A minibinder at the surface of cytidine deaminase

The surface this binder covers on cytidine deaminase, from a bacterium of the Terrabacteria group, is made mostly of loops, together with the ends of short helices. It presents aromatic rings, small side chains and exposed stretches of backbone. The structures described here are predictions, and every change in binding is a computer's assessment of a modelled interface rather than a measurement.

Target sequence: MTVTKAISDEQIKYMIDLAEQGKDNAYVPYSKYPVGASIMTGDGEYFNGCNVENASFGLTNCAERTAIFKAVSESKKTNIKLLAVIADSENFASPCGACRQVIMEFGQDAQIILANKSKEYRIVSSEDLLPGAFTKNELE

Starting binder, 87 residues: NRTLNYVAYNISEIARVVFLGEEEFVKKVVKKVKDIMDDDSLSDKEKAKRLLKLAEILYDLVEKYFPGHHAIYFIKRLIDMAKKLLQ

The predicted pose of the binder on its target:
Amino acid sequence: MTVTKAISDEQIKYMIDLAEQGKDNAYVPYSKYPVGASIMTGDGEYFNGCNVENASFGLTNCAERTAIFKAVSESKKTNIKLLAVIADSENFASPCGACRQVIMEFGQDAQIILANKSKEYRIVSSEDLLPGAFTKNELE
Amino acid sequence: NRTLNYVAYNISEIARVVFLGEEEFVKKVVKKVKDIMDDDSLSDKEKAKRLLKLAEILYDLVEKYFPGHHAIYFIKRLIDMAKKLLQ
């Protein structure tokens, strides 16, 4: 993966810490798996979010969407340049299909920091999140 | 059966949300859930057994393609609920 503009280590760490801060507010009675996210807008404002679950999964908001929707609803910020996501897992957190769609709506050229619970991270572009081949025959 | 309906509904919702953009896959999952629930020849336990298998497949796919996503634990809860219906 190639990052077209370097992000400083300091900014990466700030984004991850902000996401972790959001994670502490998670509402997760069903999964018990808190996730946090942070975003930076094109003009340098920061917002964070957490997953907010619902008994009906379709009404659940992932941390990424919570952070993005907060920026839009509070400040009319519709241009996302950075996004970080962190969860309590050794796996690098990976946005789901719905979150990828929302990320593409507001941040086609965004850089995405995928962090694990040890705050190790990978950086991908929003385009790199496009789904790989899913086997559509695995239900047979 | 309230639990059975809840499990079926949320299998479809997880597919729609987590696999958004995989239109044919989502259609297959939703159709399988509907076919199970609409089959009046199946008892609630038979429906639960089929939903359990579908949920287990969905669990494996989410773990593979979206590691670290909280949906995996939501599916685990649905699996546990389906298993209780088989007791």
């Amino acid at each position: 993966m190639t990052v077209t503009k370097a992000i400083s280590d300091e900014q990466i760490k700030y984004m991850i810490d902000l996401a972790e801060q959001g994670k502490d507010n998670a509402y997760v009675p069903y999964s018990k798996y808190p996730v946090g996210a942070s975003i930076m807008t094109g003009d340098g404002e920061y917002f964070n979010g957490c997953n907010v679950e619902n008994a009906s999964f379709g009404l659940t908001n992932c941390a990424e969407r919570t952070a993005i929707f907060k920026a839009v609803s509070e400040s009319k910020k519709t241009n996302i340049k950075l996004l970080a996501v962190i969860a309590d897992s050794e796996n690098f957190a990976s946005p789901c299909g719905a979150c990828r769609q929302v990320i593409m709506e507001f941040g086609q050229d965004a850089q995405i920091i995928l962090a694990n619970k040890s705050k190790e991270y990978r950086i991908v572009s929003s385009e790199d999140l496009l789904p790989g081949a899913f086997t559509k025959n695995e239900l047979e | 059966n309230r639990t059975l309906n809840y499990v079926a509904y949320n299998i479809s919702e997880i597919a729609r949300v987590v696999f958004l953009g995989e239109e044919e896959f989502v259609k297959k999952v939703v159709k399988k859930v509907k076919d199970i629930m609409d089959d009046d020849s199946l008892s609630d336990k038979e429906k639960a057994k089929r939903l359990l298998k579908l949920a287990e497949i969905l669990y494996d796919l989410v773990e593979k393609y979206f590691p670290g996503h909280h949906a995996i634990y939501f599916i685990k809860r649905l699996i546990d609920m389906a298993k209780k219906l088989l007791q």

The binder meets the target through its first and fourth helices and the loop following helix 1 and the one preceding helix 4, with further contacts from helices 2 and 3. Each trial edits the baseline, meaning the best design so far, and is compared with it. Edited positions always belong to the binder.

Trial 1. I14N replaces an isoleucine in helix 1 that rests against the target's F57. The edit is predicted to weaken binding. Asparagine still reaches F57, but a polar amide is probably a poorer partner for that ring than a branched hydrocarbon.

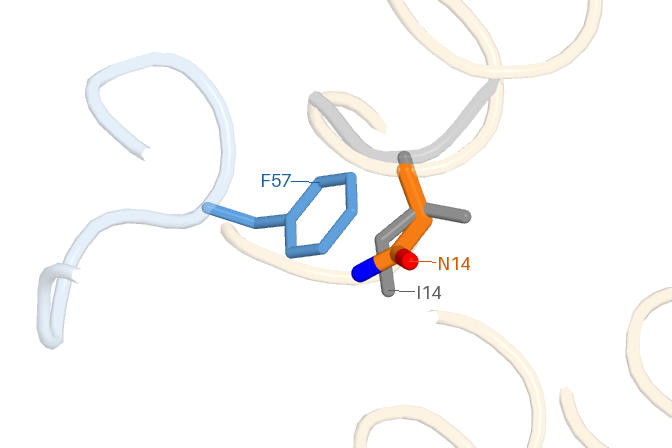
I14N beside target F57, with the old side chain in gray, the new one in orange and the target's residues in blue. Here and below, any dashes link polar atoms that lie close in one sampled model; the text follows the consensus of the predictions, so the two can differ.

Trial 2. E22L+G68S alters two loops, where E22 touches target F134 and the backbone of G68 hydrogen-bonds to target Y33. Computed binding stays about level, and the baseline stands. L22 keeps the F134 contact, while S68 retains its backbone bond and adds hydrogen bonds to target S89 and the backbone of N91. Such bonds may do little more than replace those made with water.

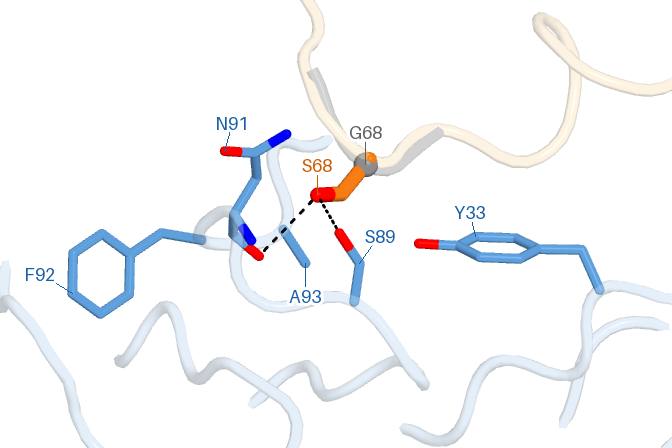
G68S with target Y33, S89 and N91.

Trial 3. Y6D+L20T changes a helix 1 tyrosine that lies on target A55 and bonds to its backbone, and a loop leucine touching target G97, A98 and Q101. The pair is predicted to bind about as well as the baseline and is not kept. D6 has no lasting contact and T20 gives up Q101. Elsewhere, binder E24 forms a salt bridge with target K136 and binder K28 meets target L139, which may offset the losses.

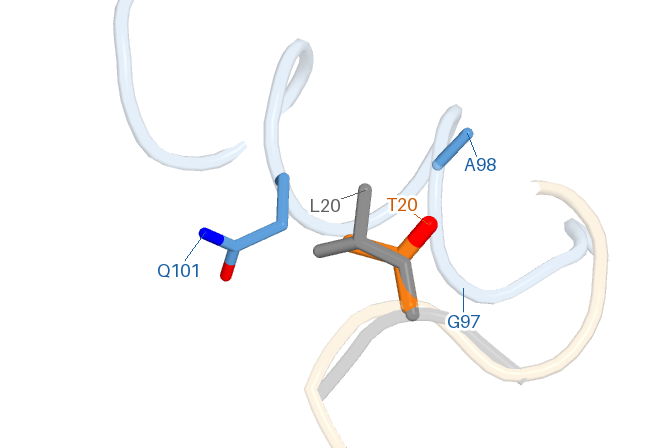
L20T with target G97, A98 and Q101.

Trial 4. In E23V+Y65S+F66Y, the first residue has no regular partner, Y65 in helix 3 leans on target F134, and F66 in the next loop covers target C96, R100 and F134. Predicted binding hardly moves, so the edits are dropped. V23 only grazes F134, S65 brushes S94 and R100, and Y66 lies against P95, C96 and R100. Keeping a ring at 66 may preserve what matters locally, even though binder Y9 loses its hold on target S56.

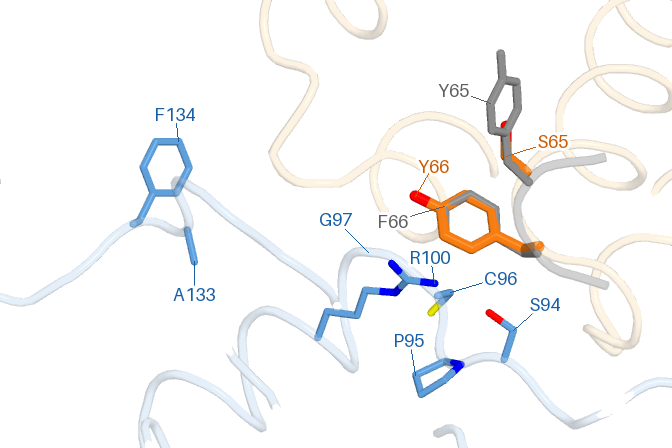
F66Y and Y65S near target S94, P95, C96, R100 and F134.

Trial 5. R77Y exchanges an arginine in helix 4 that lies against target Y30. Computed binding goes up, and Y77 enters the baseline. The tyrosine meets the same partner, plausibly offering Y30 a broader, more rigid face than the flexible arginine does. Nearby contacts shift too, with binder H69 reaching target P95 and binder H70 gaining target C62 while lying less closely on E53.

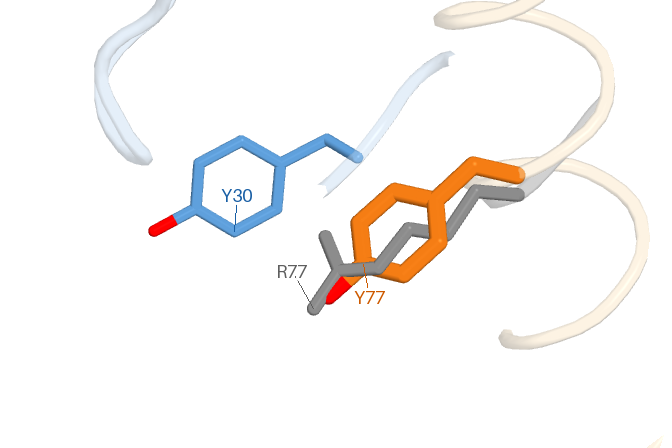
R77Y beside target Y30.

Trial 6. Y73V shortens a helix 4 residue that contacts target S31 and Y33. The design is predicted to bind much worse. Valine touches the same residues, so the identity of the partners does not explain the loss. It probably covers less of them than the ring does, and its branching close to the backbone is less suited to a helix.

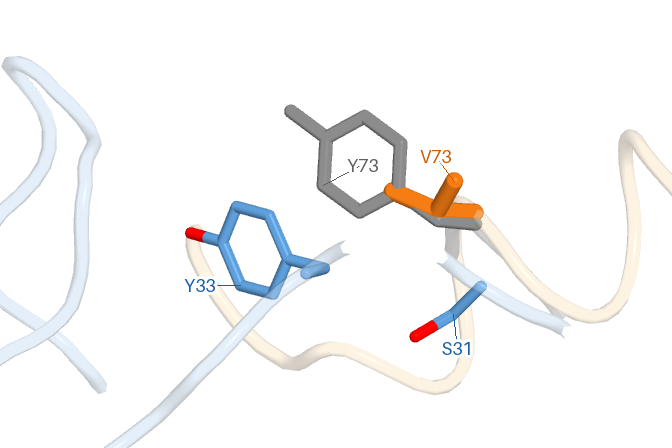
Y73V with target S31 and Y33.

Trial 7. E13S+F66L combines an edit in helix 1, where E13 sits against target G58, with one at F66, which now touches target C96 and R100. Together they are computed to be unfavorable. S13 only skims F57 and G58, and L66 contacts S94 and C96 but not R100. The backbone hydrogen bond between binder P67 and target S94 also disappears. The loop may seat less well without its ring, though either edit could be responsible.

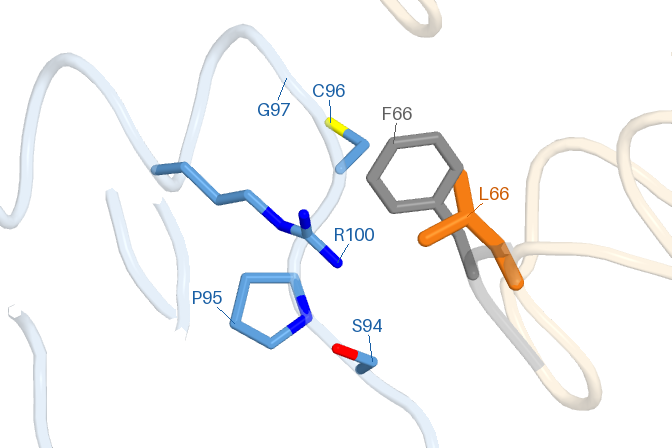
F66L with target S94, C96 and R100.

Trial 8. F19R+K32E+A71P spans three helices: F19 contacts target F134, K32 contacts target L139, and A71 faces target F57. Predicted binding falls sharply. No reliable placement of the binder emerges, so new contacts cannot be described. Proline may distort helix 4, but a charge replacing a ring and a charge reversal are also candidates.

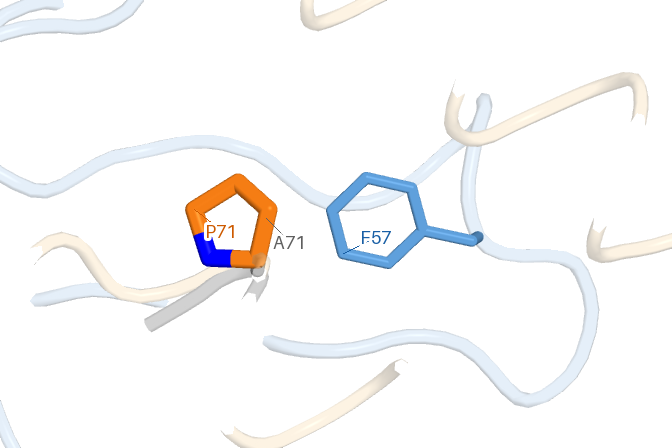
A71P beside target F57.

Trial 9. E13M+F66Y+Y73W changes the residues that meet target G58, target C96 and R100, and target S31 and Y33, respectively. The combination is predicted to weaken binding. Each new side chain keeps those partners, yet binder H69 leaves target P95 and binder H70 leaves target C62. The larger rings might nudge this region out of position, but the contacts identify no single cause.

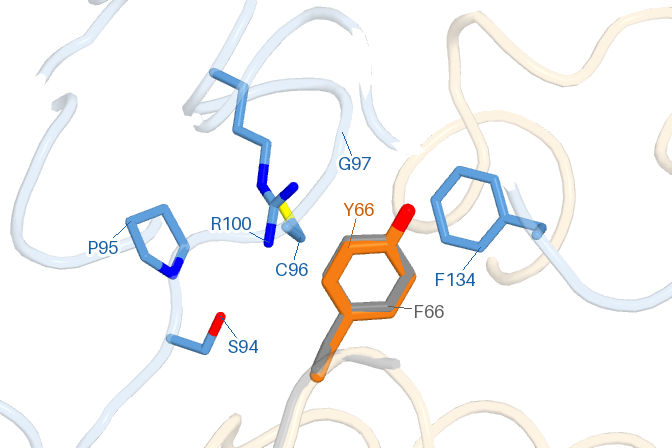
F66Y with target C96, R100 and neighboring residues.

Trial 10. F74V removes a helix 4 ring that bridges target Y30 and F57. Computed binding goes down. Valine keeps F57 and touches S31, but no longer reaches Y30. A short side chain seems unable to fill the space between the target's two rings.

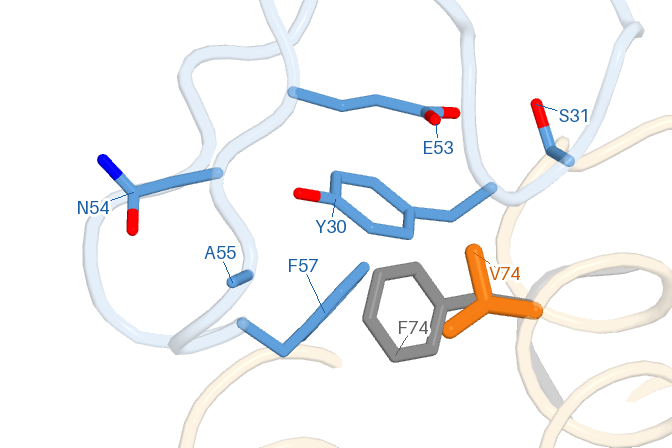
F74V with target Y30, S31 and F57.

Trial 11. Y9H+Y77E replaces a helix 1 tyrosine that touches and hydrogen-bonds to target S56, along with the tyrosine on target Y30. The result is computed to be roughly neutral, and neither edit is kept. H9 preserves both kinds of interaction with S56, E77 makes only glancing contact with Y30, and binder E13 picks up target F57. A gain at 9 could be masking a loss at 77, or both effects could be small.

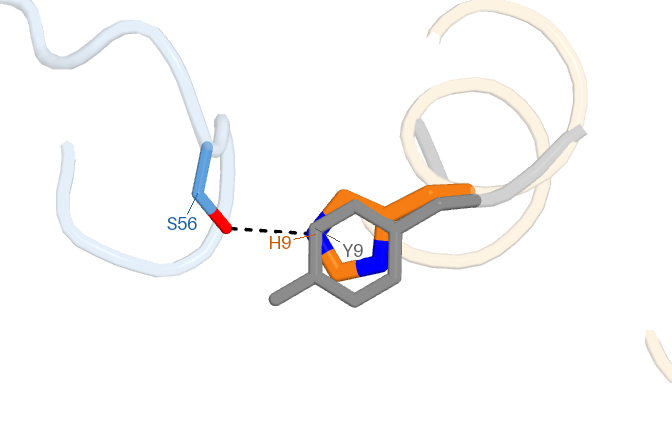
Y9H beside target S56.

Trial 12. L61I+F74Y edits a helix 3 leucine touching target E138 and the phenylalanine between target Y30 and F57. The pair is predicted to strengthen binding, and both edits join the baseline. I61 has no persistent contact in this model. Y74 keeps both aromatic partners and adds hydrogen bonds to the backbone of target N54 and A55. A ring that fills the space while anchoring its hydroxyl is the likelier source of the gain, although the two edits are not separated.

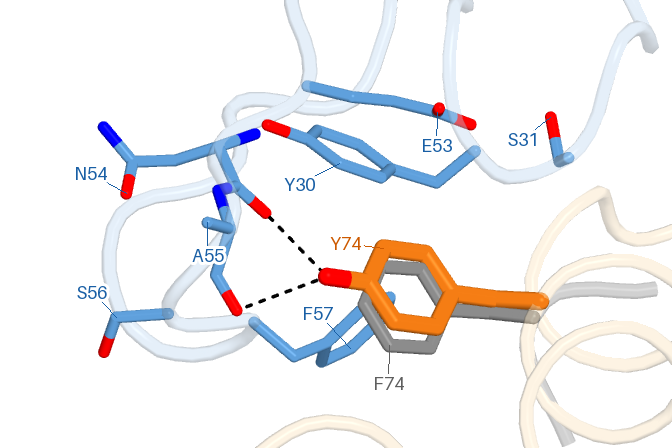
F74Y with target Y30, N54, A55 and F57.

Trial 13. L20F+F66Y enlarges the leucine over target G97, A98 and Q101 and adds a hydroxyl to the ring now on target P95, C96 and R100. Computed binding is essentially unchanged, leaving the baseline as it is. F20 retains the leucine's partners, Y66 loses P95, and binder F25 gains target F134. The new hydroxyl finds no hydrogen-bond partner on the target, which may be why it brings no evident benefit.

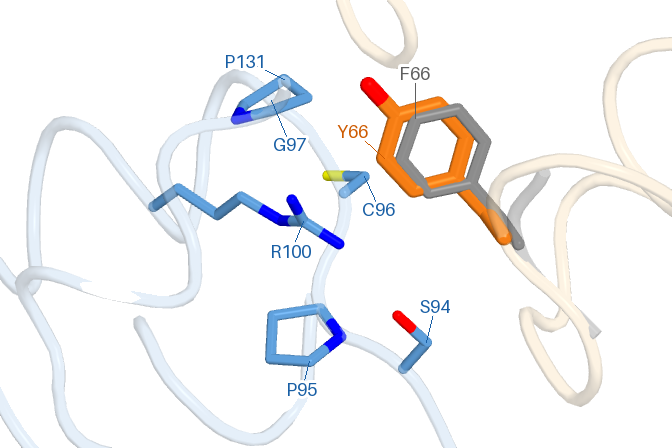
F66Y with target P95, C96 and R100.

Trial 14. Y74H acts on the tyrosine that contacts target Y30 and F57 and bonds to the backbone of N54 and A55. This design is predicted to bind worse. Histidine still meets both rings, but the backbone bonds vanish, as does the hydrogen bond from binder H70 to target E53. The shorter side chain probably cannot reach as far as the hydroxyl, which supports a role for that group in trial 12.

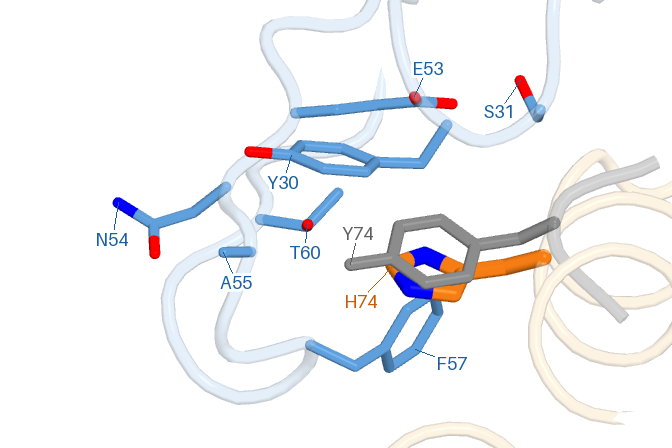
Y74H with target Y30, N54, A55 and F57.

Trial 15. N10Q+H70Y+Y77I alters three contacts. N10 hydrogen-bonds to the backbone of target A55 and F57; H70 sits among target Y33, F57 and C62 and bonds to E53; Y77 rests on target Y30. The set is computed to be strongly unfavorable. Q10 keeps the F57 bond but loses A55, Y70 gains T60 but loses the E53 bond, and I77 still touches Y30. Binder Y9 also parts from target S56. Longer side chains may upset closely spaced polar contacts, though the blame cannot be divided among the edits.

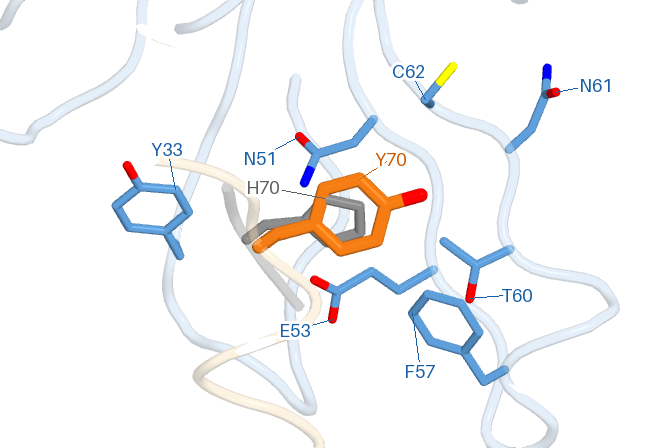
H70Y with target Y33, E53, F57, T60 and C62.

Trial 16. I14F+F66S enlarges the isoleucine on target F57 and shrinks the phenylalanine on target P95, C96 and R100. Computed binding drops steeply. F14 still touches F57, while S66 trades the ring's contacts for a hydrogen bond to the backbone of target S94. The P67 bond to S94 and the H70 bond to E53 both break. Crowding at 14, a cavity at 66, or both could be displacing the binder.

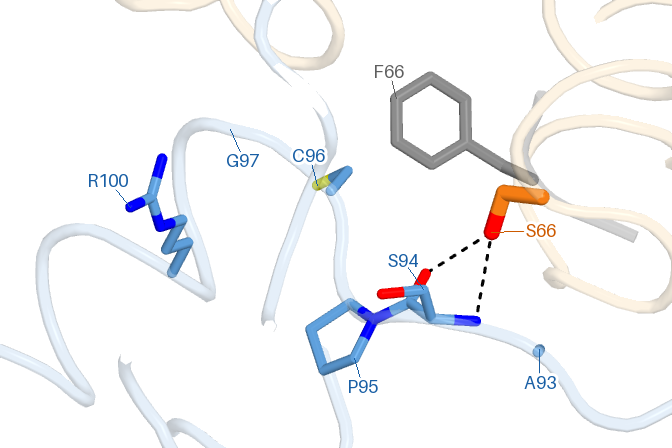
F66S with target S94, P95, C96 and R100.

Trial 17. A71L adds bulk to the helix 4 alanine facing target F57. It is predicted to weaken binding greatly. Leucine touches F57, but binder H70 loses that ring, V18 loses target C96, and P67 loses its backbone bond to target S94. There appears to be room for little more than a methyl group, so leucine probably pries the neighboring contacts apart.

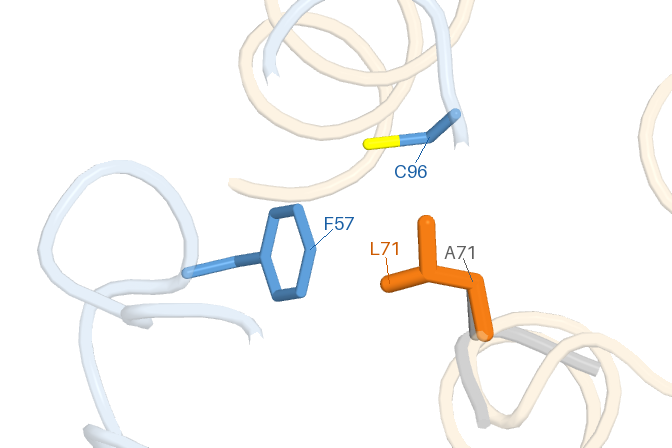
A71L with target F57 and C96.

Trial 18. Y9H+L20F+E22D changes the tyrosine bonded to target S56, the leucine on target G97, A98 and Q101, and a loop glutamate that by now has no stable partner. The design is predicted to bind better, and all three edits are carried forward. H9 and F20 keep their predecessors' contacts. D22 touches target A133 and hydrogen-bonds to T135 and the backbone of F134. The shorter acid may hold its carboxylate where the target's loop can meet it, but no trial tests it alone.

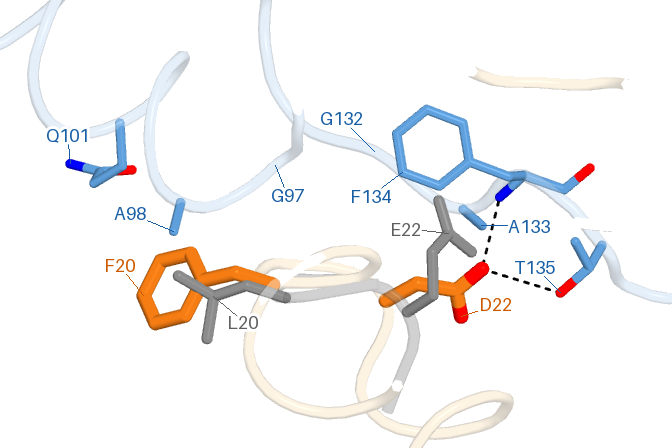
L20F and E22D with target G97, A98, Q101, A133, F134 and T135.

Trial 19. H9Y+Y77V restores tyrosine in place of the histidine bonded to target S56 and shortens the residue resting on target Y30. Computed binding goes down by a wide margin. Y9 keeps the S56 interactions, V77 scarcely reaches Y30, and binder H70 loses target F57. Poorer coverage of Y30 may contribute, but E77 also has little contact there and is tolerated alongside H9. The reversal at 9, or valine's poor fit to a helix, may therefore matter as well.

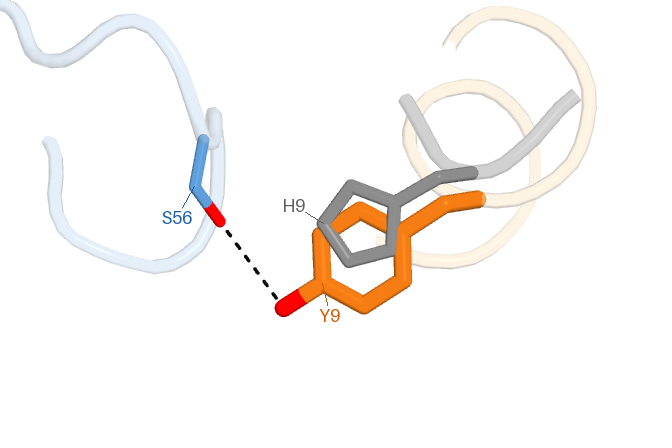
H9Y beside target S56.

The best design overall comes from trial 18. It carries Y9H+L20F+E22D+L61I+F74Y+R77Y, has a confidently modelled interface, and is predicted to bind far better than the starting binder.

Final sequence: NRTLNYVAHNISEIARVVFFGDEEFVKKVVKKVKDIMDDDSLSDKEKAKRLLKLAEILYDIVEKYFPGHHAIYYIKYLIDMAKKLLQ

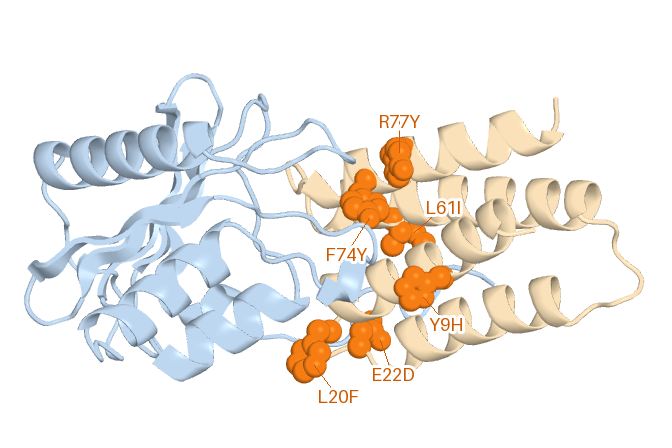
The final complex, with the target in pale blue, the binder in pale orange and the side chains that differ from the start as orange spheres.

The predictions favor a close fit around the target's F57, which is surrounded by binder I14, V17, V18, H70, A71 and Y74. Position 14 does best with a hydrophobic side chain of isoleucine's size, and position 71 with alanine. Along helix 4, they favor tyrosines at 73, 74 and 77 to cover target Y30, S31 and Y33, with the hydroxyl at 74 reaching the backbone of N54 and A55.

On less direct evidence, since these edits come only in groups, the favored design keeps an aromatic ring at 66 against target C96 and R100, H70 bonded to target E53, and N10 bonded to the target's backbone. Histidine at 9, phenylalanine at 20 and aspartate at 22 are favored as a set, with the aspartate engaging target F134 and T135.

The predictions argue against a polar amide at 14, added bulk at 71, valine at 73 or 74, and histidine at 74. Small side chains at 66 and proline at 71 appear only in designs predicted to bind worse. An added hydrogen bond is not enough by itself: the favored ones accompany an intact fit of the surrounding rings.